The binder covers a largely hydrophobic surface on NPr, a bacterial phosphocarrier protein. Two helical stretches and their adjoining loops form this patch, which is rich in methionine and also presents an arginine and an aspartate. The binder is an 88-residue minibinder that lies across it with its second and third helices.

Target sequence: MAKTTVTITNSLGMHARPAMAFVDTATGYNSSIKVVKDGQEVDGKSIMHLMMLAATKGTQLDIIADGDDADAAVAGLKDLVDRKFDEE

Starting binder sequence: NENDENAPMSKDEKKTIKKLLKTAKKFVKEVKENKFSKKELRAKLEAFMAKMDKFFAQLSAAGAPPARRYRLLEKMLKIVLKAGALLQ

Predicted complex (target, then binder):
Amino acid sequence: MAKTTVTITNSLGMHARPAMAFVDTATGYNSSIKVVKDGQEVDGKSIMHLMMLAATKGTQLDIIADGDDADAAVAGLKDLVDRKFDEE
Amino acid sequence: NENDENAPMSKDEKKTIKKLLKTAKKFVKEVKENKFSKKELRAKLEAFMAKMDKFFAQLSAAGAPPARRYRLLEKMLKIVLKAGALLQ
Repeated sequence: MAKTTVTITNSLGMHARPAMAFVDTATGYNSSIKVVKDGQEVDGKSIMHLMMLAATKGTQLDIIADGDDADAAVAGLKDLVDRKFDEE
Repeated sequence: NENDENAPMSKDEKKTIKKLLKTAKKFVKEVKENKFSKKELRAKLEAFMAKMDKFFAQLSAAGAPPARRYRLLEKMLKIVLKAGALLQ
């Protein structure tokens, strides 16, 4: 089980394109992925639930992975978020 | 691939999208009319979101261009967020 905390820094927040990039990346790992915003936990492999978080610029999210590749999963997803989902 | 954002949808994709849109519009009407309990409406929302997640996964597996997936997601998100706000 691995956990990291990220901050959304892209201007429009976690809108459709970042959410899709997150899910595309997350589904490449065998680990289960959870994303937590303000105590609200969602499946990190569900694009609809990620969109419902409505995470804006400046929002902190916890990424929690559980599985054989959990460390790689949180590192890869953190890198994606830190790169602003490659859109800025 | 990613640059072909205006590629025409297949007839099967169009049919599925029409069904999902009809279901989403019916759901919003049901929420506004307040004829079901909030518990029932939340269950309907979760079922709809699961169908959307499955359809998006199918589009991704079929190689649908990212831009087309983004547009569809944005359309559905407006409906789902509106319904979710009404259920608060």

Every structure and every effect on binding described here is computed, not measured.

At the start, the binder's second helix faces target S46 to H49, while its third reaches from target A16, R17, M20 and D24 across to M51 and M52. Each mutant is made from the running best and compared with it.

The first mutant is S60K, at a second-helix serine that only grazes target D24. The predicted interaction with the target benefits. The lysine lies against D24, forms a salt bridge with it, and hydrogen-bonds to its backbone and to target T27, while binder L77 gains contact with target A16. A long, positive side chain probably spans a gap that serine cannot. S60K is carried forward.

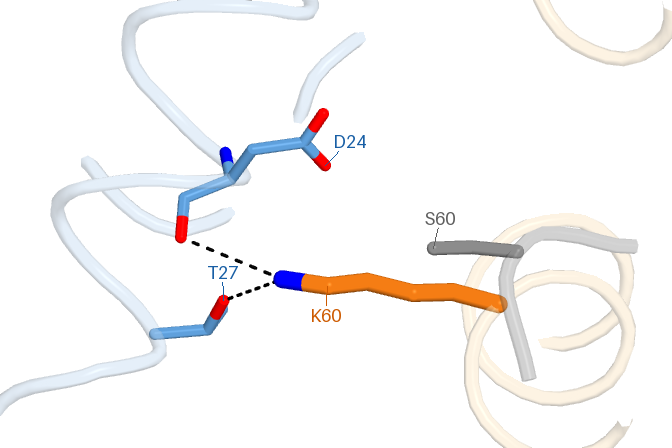
S60K beside target D24 and T27, with the old side chain in gray, the new one in orange and target residues in blue. These views use one predicted model apiece and draw its polar contacts as dashes; only those that persist from model to model count as bonds in the text.

Y70I replaces a third-helix tyrosine that rests on target A16, R17 and M20. The computed verdict is strongly detrimental. The mutant cannot be placed reliably on the target, so its contacts are unknown. Isoleucine branches right beside the backbone and may be an awkward shape for this spot.

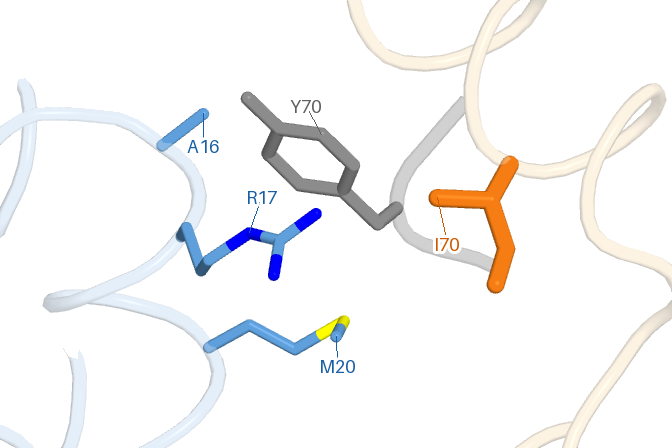
Y70I laid onto the earlier design's pose, with target A16, R17 and M20.

D53F changes a second-helix aspartate that hydrogen-bonds to target S46 and to the backbone of target I47 and M48, and also packs against S46 and M48. Predicted affinity falls steeply, and no dependable bound arrangement emerges. A carboxylate suits the exposed backbone amides at the start of a helix, and phenylalanine would likely cover these groups without satisfying them.

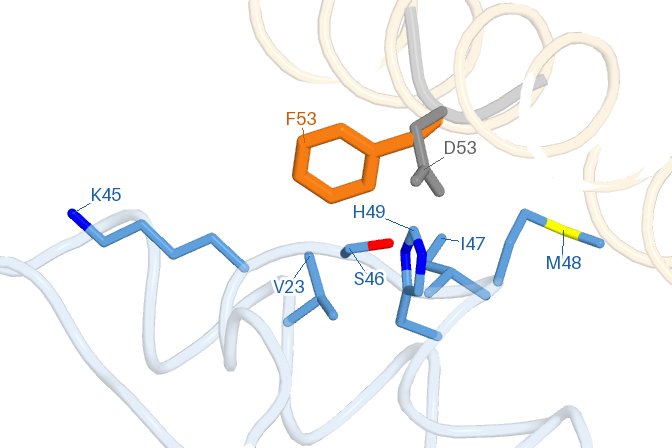
D53F laid onto the earlier design's pose, with target K45, S46, I47, M48 and H49.

One helical turn away, M49V shortens a methionine that lies across target M48, H49 and M52. Under this mutation, the interface is expected to become much weaker. The binder's position is uncertain, but valine plausibly lacks the reach and flexibility to cover the same surface, and it is also a poorer helix former.

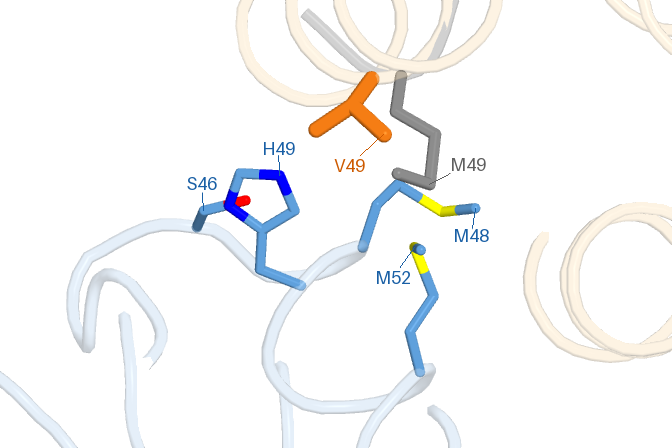
M49V with target S46, M48, H49 and M52.

P66K alters a proline early in the third helix that just brushes target M20. This binder is predicted to outperform the running best. The lysine itself only skims target M20 and D24. Elsewhere, binder L73 gains target M20 and binder V80 gains target M52, while binder Y70 and L77 leave target A16. The benefit may come from a small adjustment in how the helix sits. P66K is kept alongside S60K.

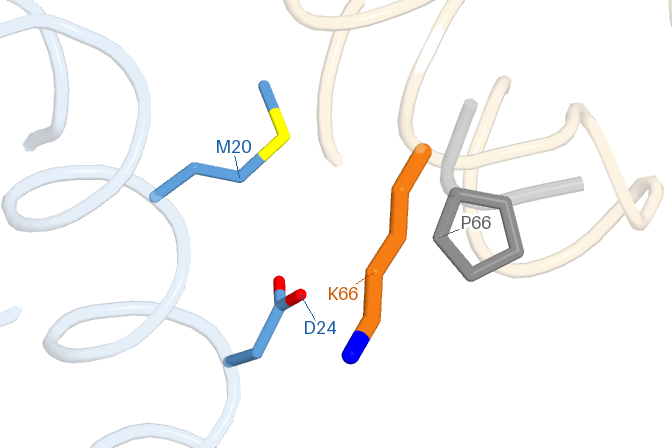
P66K with target M20 and D24.

M52K puts a charge in place of binder M52, which leans from the second helix onto target M48. The modelled interaction suffers badly, and there is no trustworthy complex to inspect. A likely cause is the cost of drawing a charged group out of water to face a hydrophobic side chain.

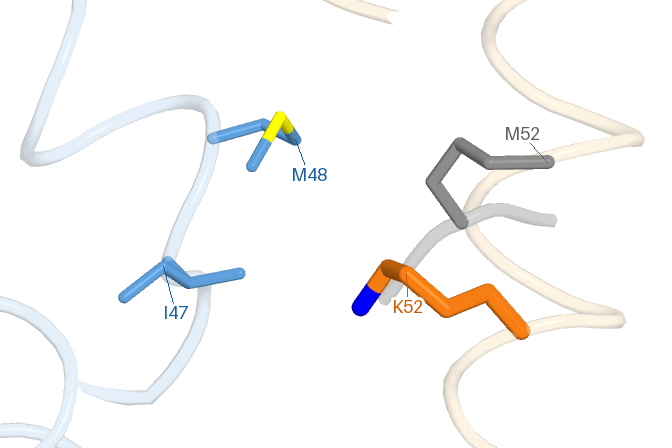
Binder M52K with target I47 and M48.

D53E adds one methylene to the aspartate that holds target S46 and the backbone of I47 and M48. The prediction judges it severely detrimental. Glutamate keeps the backbone hydrogen bonds but loses the one to S46, and the binder shifts. Binder E46 and M49 let go of target H49, and binder M52 leaves target M48. A new hydrogen bond from binder Y70 to target D24 and a salt bridge from binder E74 to target R17 do not compensate. Length seems to matter here as well as charge.

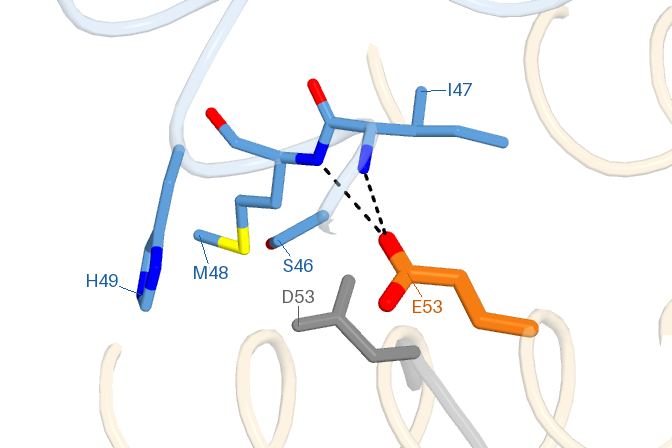
D53E with target S46, I47, M48 and H49.

Y70L exchanges the tyrosine, now resting on target R17 and M20, for leucine. Where this mutation is made, computed affinity drops sharply. Leucine keeps only M20. Binder R69 loses its packing with target M20 and binder V80 with target M52, although binder L77 picks up target M48. As with isoleucine, a bulky branched chain may fit poorly and unsettle the third helix.

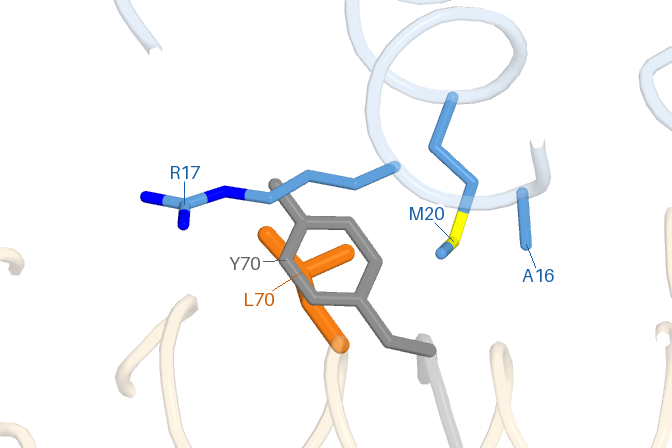
Y70L with target A16, R17 and M20.

D53M+Y70Q changes both the aspartate bonded to target S46, I47 and M48 and the tyrosine against target R17 and M20. The predicted interface becomes far weaker, with no reliable placement of the binder. Methionine cannot reproduce the carboxylate's hydrogen bonds, which could be explanation enough, but the effects of the two mutations cannot be separated.

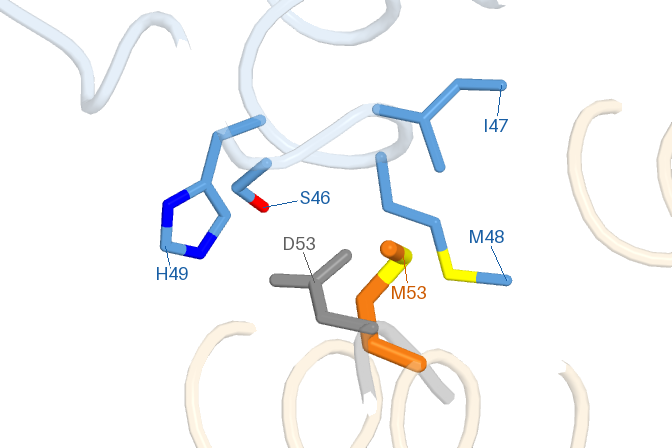
D53M with target S46, I47, M48 and H49.

L77A trims a third-helix leucine that contacts target M51. Assessed computationally, the binder outperforms the running best. Alanine still reaches M51, and binder M76 now meets target M48. At target D24, the packing of binder K60 and the salt bridge from binder R69 are lost. The smaller side chain may let the helix settle more closely against the target's methionines. L77A joins the running best.

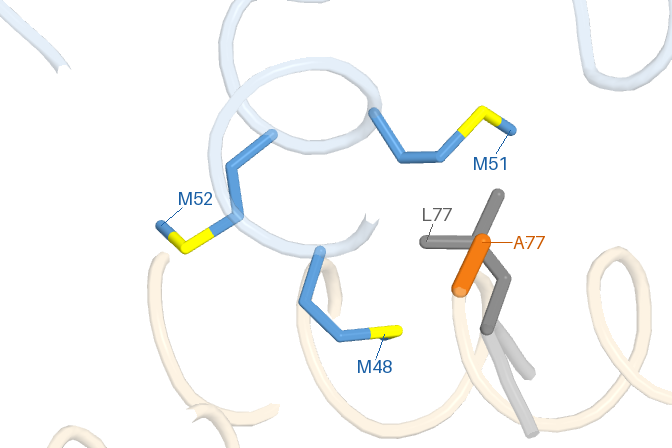
L77A with target M48, M51 and M52.

K66S shortens the lysine, which by now lies against target M20. The predicted interaction suffers greatly. Serine makes no lasting contact with the target, and farther along the helix binder M76 and V80 lose target M48 and M52, respectively. Binder F56 gains packing with target M20, as does binder K60 with target D24. Position 66 seems to need a long side chain, so the absence of proline is probably not enough.

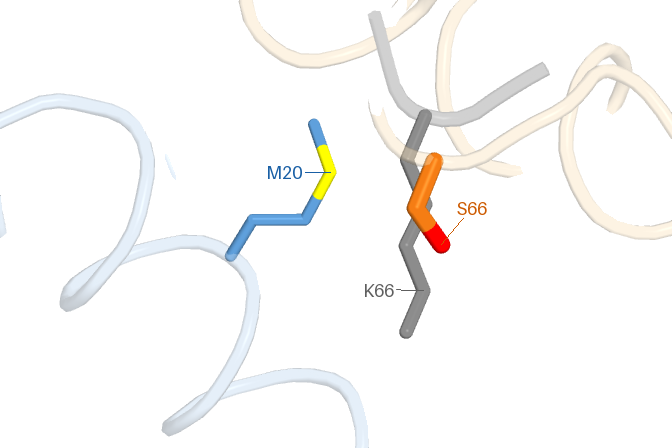
K66S with target M20.

L45H swaps a second-helix leucine touching target M52 for histidine. The computed verdict is detrimental. Histidine keeps that contact, but binder M49 loses it, and binder E74 and M76 lose their packing with target A16 and M48. Binder F56 meets target M20, and binder K60 engages target D24 more fully. A rigid, polar ring is probably a poorer neighbour for methionine than leucine is.

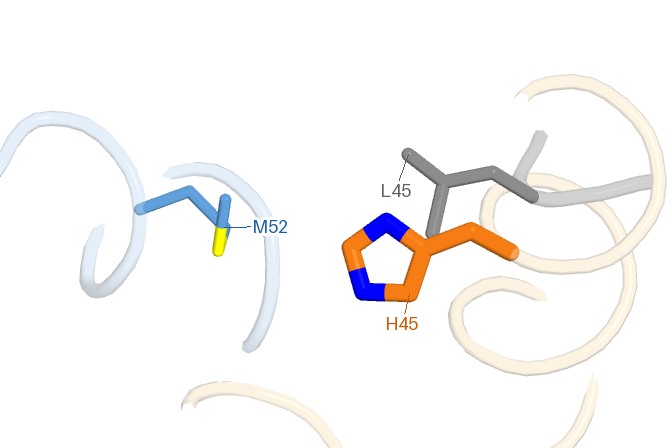
L45H with target M52.

M49Q+A77F replaces the methionine spanning target M48, H49 and M52 together with the alanine on target M51. Predicted affinity slips. Glutamine retains only target M48, while phenylalanine touches target M51 and M52. Contacts with target D24 return, but binder F56 leaves target I47, and binder M76 and V80 leave target M48. Either added polarity at 49 or bulk at 77 could be responsible.

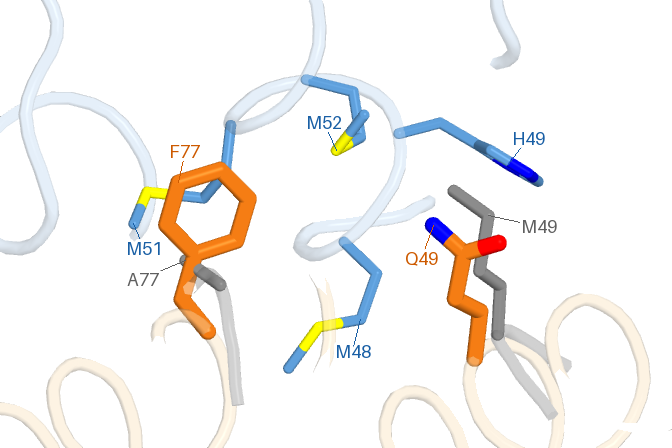
M49Q+A77F with target M48, H49, M51 and M52.

Y70A+L81K changes two third-helix residues, the tyrosine now touching only target R17 and a leucine on target M52. Under this pair, the interface is expected to become stronger. Both new side chains keep those contacts, and binder loop residue N3 gains a hydrogen bond to target R17. Compact, helix-favoring alanine may fit where branched chains do not, and lysine's hydrocarbon stem can stand in for leucine. Neither mutation can be credited alone, and both are carried forward.

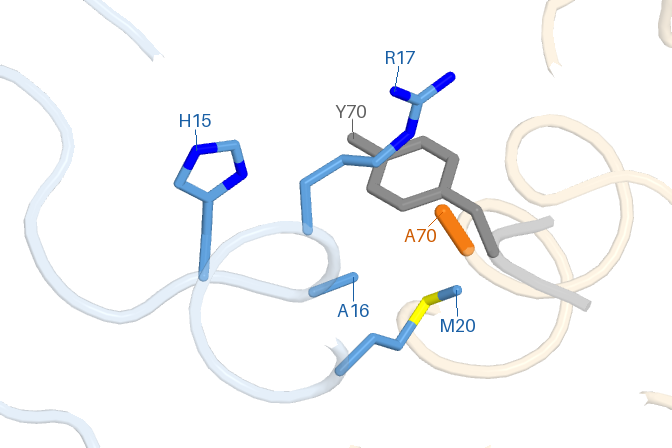
Y70A with target H15, A16, R17 and M20.

K81E reverses the charge of the lysine lying on target M52. In the prediction, this binder performs about like the running best. Glutamate has no persistent target contact, which suggests that neither the packing nor the positive charge at 81 contributes much. The running best keeps its lysine.

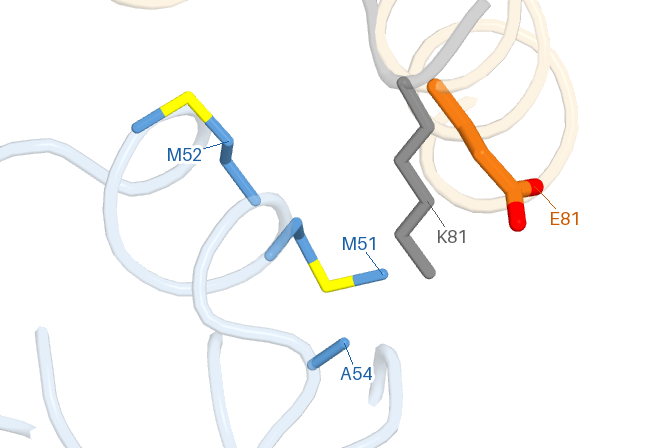
K81E with target M51, M52 and A54.

K60W substitutes tryptophan for the lysine that forms a salt bridge with target D24. The modelled interaction suffers. The ring makes only glancing contact with D24, and binder A70 loses target R17. This acidic part of the surface appears to reward a complementary charge more than aromatic bulk.

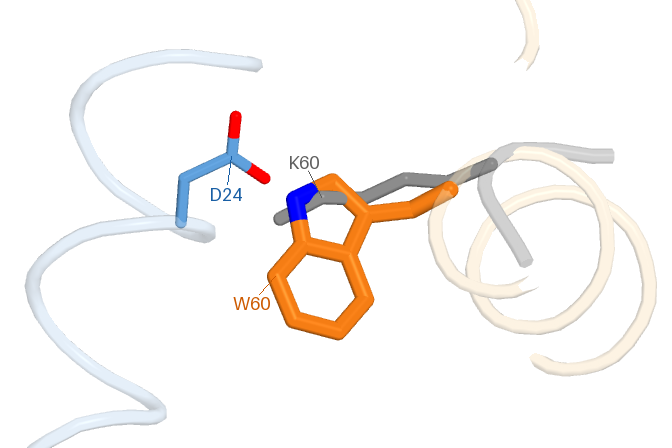
K60W with target D24.

M52W enlarges the binder methionine that sits against target M48. The predicted verdict is heavily detrimental. Tryptophan still touches M48, but nearby binder F56 trades its contact with target M48 for one with target M20. These modest changes do not explain so large a loss, though the rigid ring may crowd a space to which methionine can adapt.

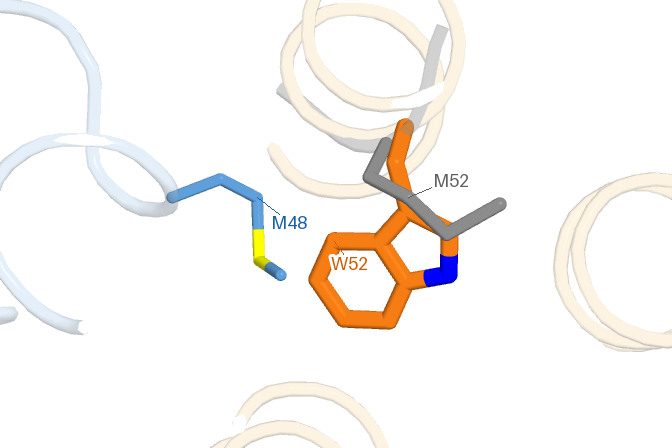
Binder M52W with target M48.

K66R+A77L changes the lysine on target M20 and returns leucine to the position facing target M51. Where both are made, computed affinity declines. Arginine keeps M20, and leucine touches target M51 and M52. Binder K60 gains packing with target D24, but binder F56 and M76 lose target M48, and binder A70 loses target R17. This fits the idea that bulk at 77 holds the helix away, although arginine may contribute too.

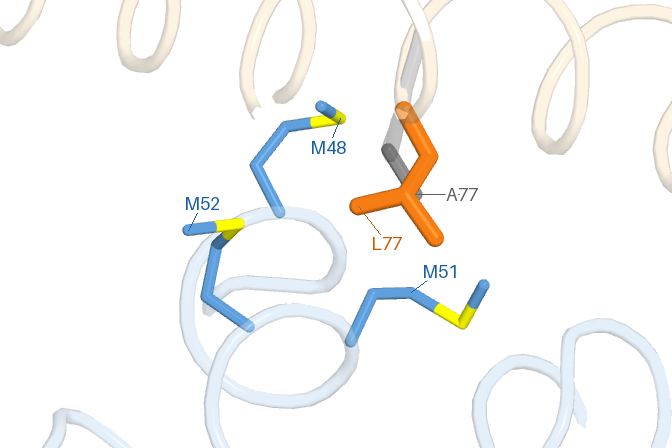
A77L with target M48, M51 and M52.

K35G removes the side chain of a binder loop lysine that has no sustained contact with the target. The predicted interface becomes neither appreciably stronger nor weaker. Glycine makes no stable contact either, and the position is presumably too remote to matter. The mutation is not kept.

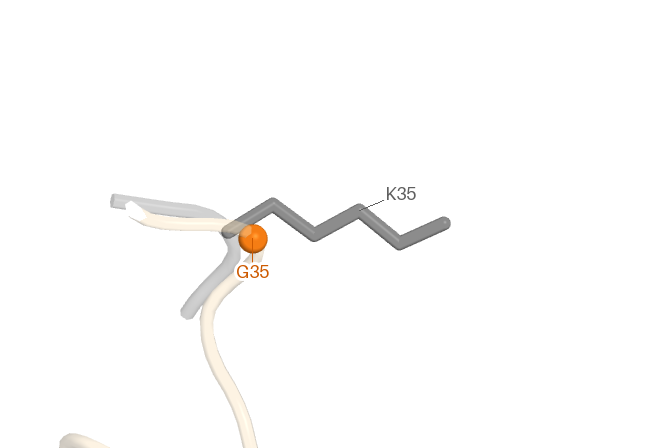
K35G, with no target residue close enough to be drawn.

The best design overall is S60K+P66K+Y70A+L77A+L81K. It ranks far above the start in predicted binding, and its interface is modelled with confidence.

Final binder sequence: NENDENAPMSKDEKKTIKKLLKTAKKFVKEVKENKFSKKELRAKLEAFMAKMDKFFAQLKAAGAPKARRARLLEKMAKIVKKAGALLQ

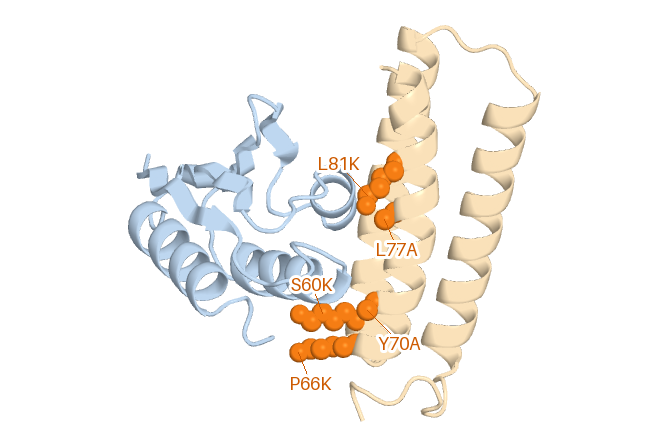
The whole final complex, with the target in pale blue, the binder in pale orange and side chains that differ from the start as orange spheres.

Against this target, the predictions favor a precise polar anchor surrounded by closely fitting hydrophobic side chains. The anchor is binder D53, bonded to target S46 and the backbone of I47 and M48, and even glutamate is a poor substitute. Around it, they favor methionine at binder 49 and 52 and leucine at 45, facing target M48, H49 and M52. Binder F56, L73, M76 and V80 complete the hydrophobic face, and binder E46 and E74 hydrogen-bond to target H49 and A16, though none of these six is tested by mutation.

On the target's other helix, the predictions favor lysine at binder 60 to pair with target D24 and lysine at binder 66 to lie along target M20. Alanine is preferred at binder 77, opposite target M51. Alanine also serves at binder 70, opposite target R17, although it is introduced only together with L81K. Binder 81 accepts either charge, and loop position 35 tolerates glycine. The binder changes predicted to be worth avoiding are replacing D53, shortening 49 or 66, placing a charge or large ring at 52, histidine at 45, tryptophan at 60, a branched aliphatic chain at 70, and added bulk at 77.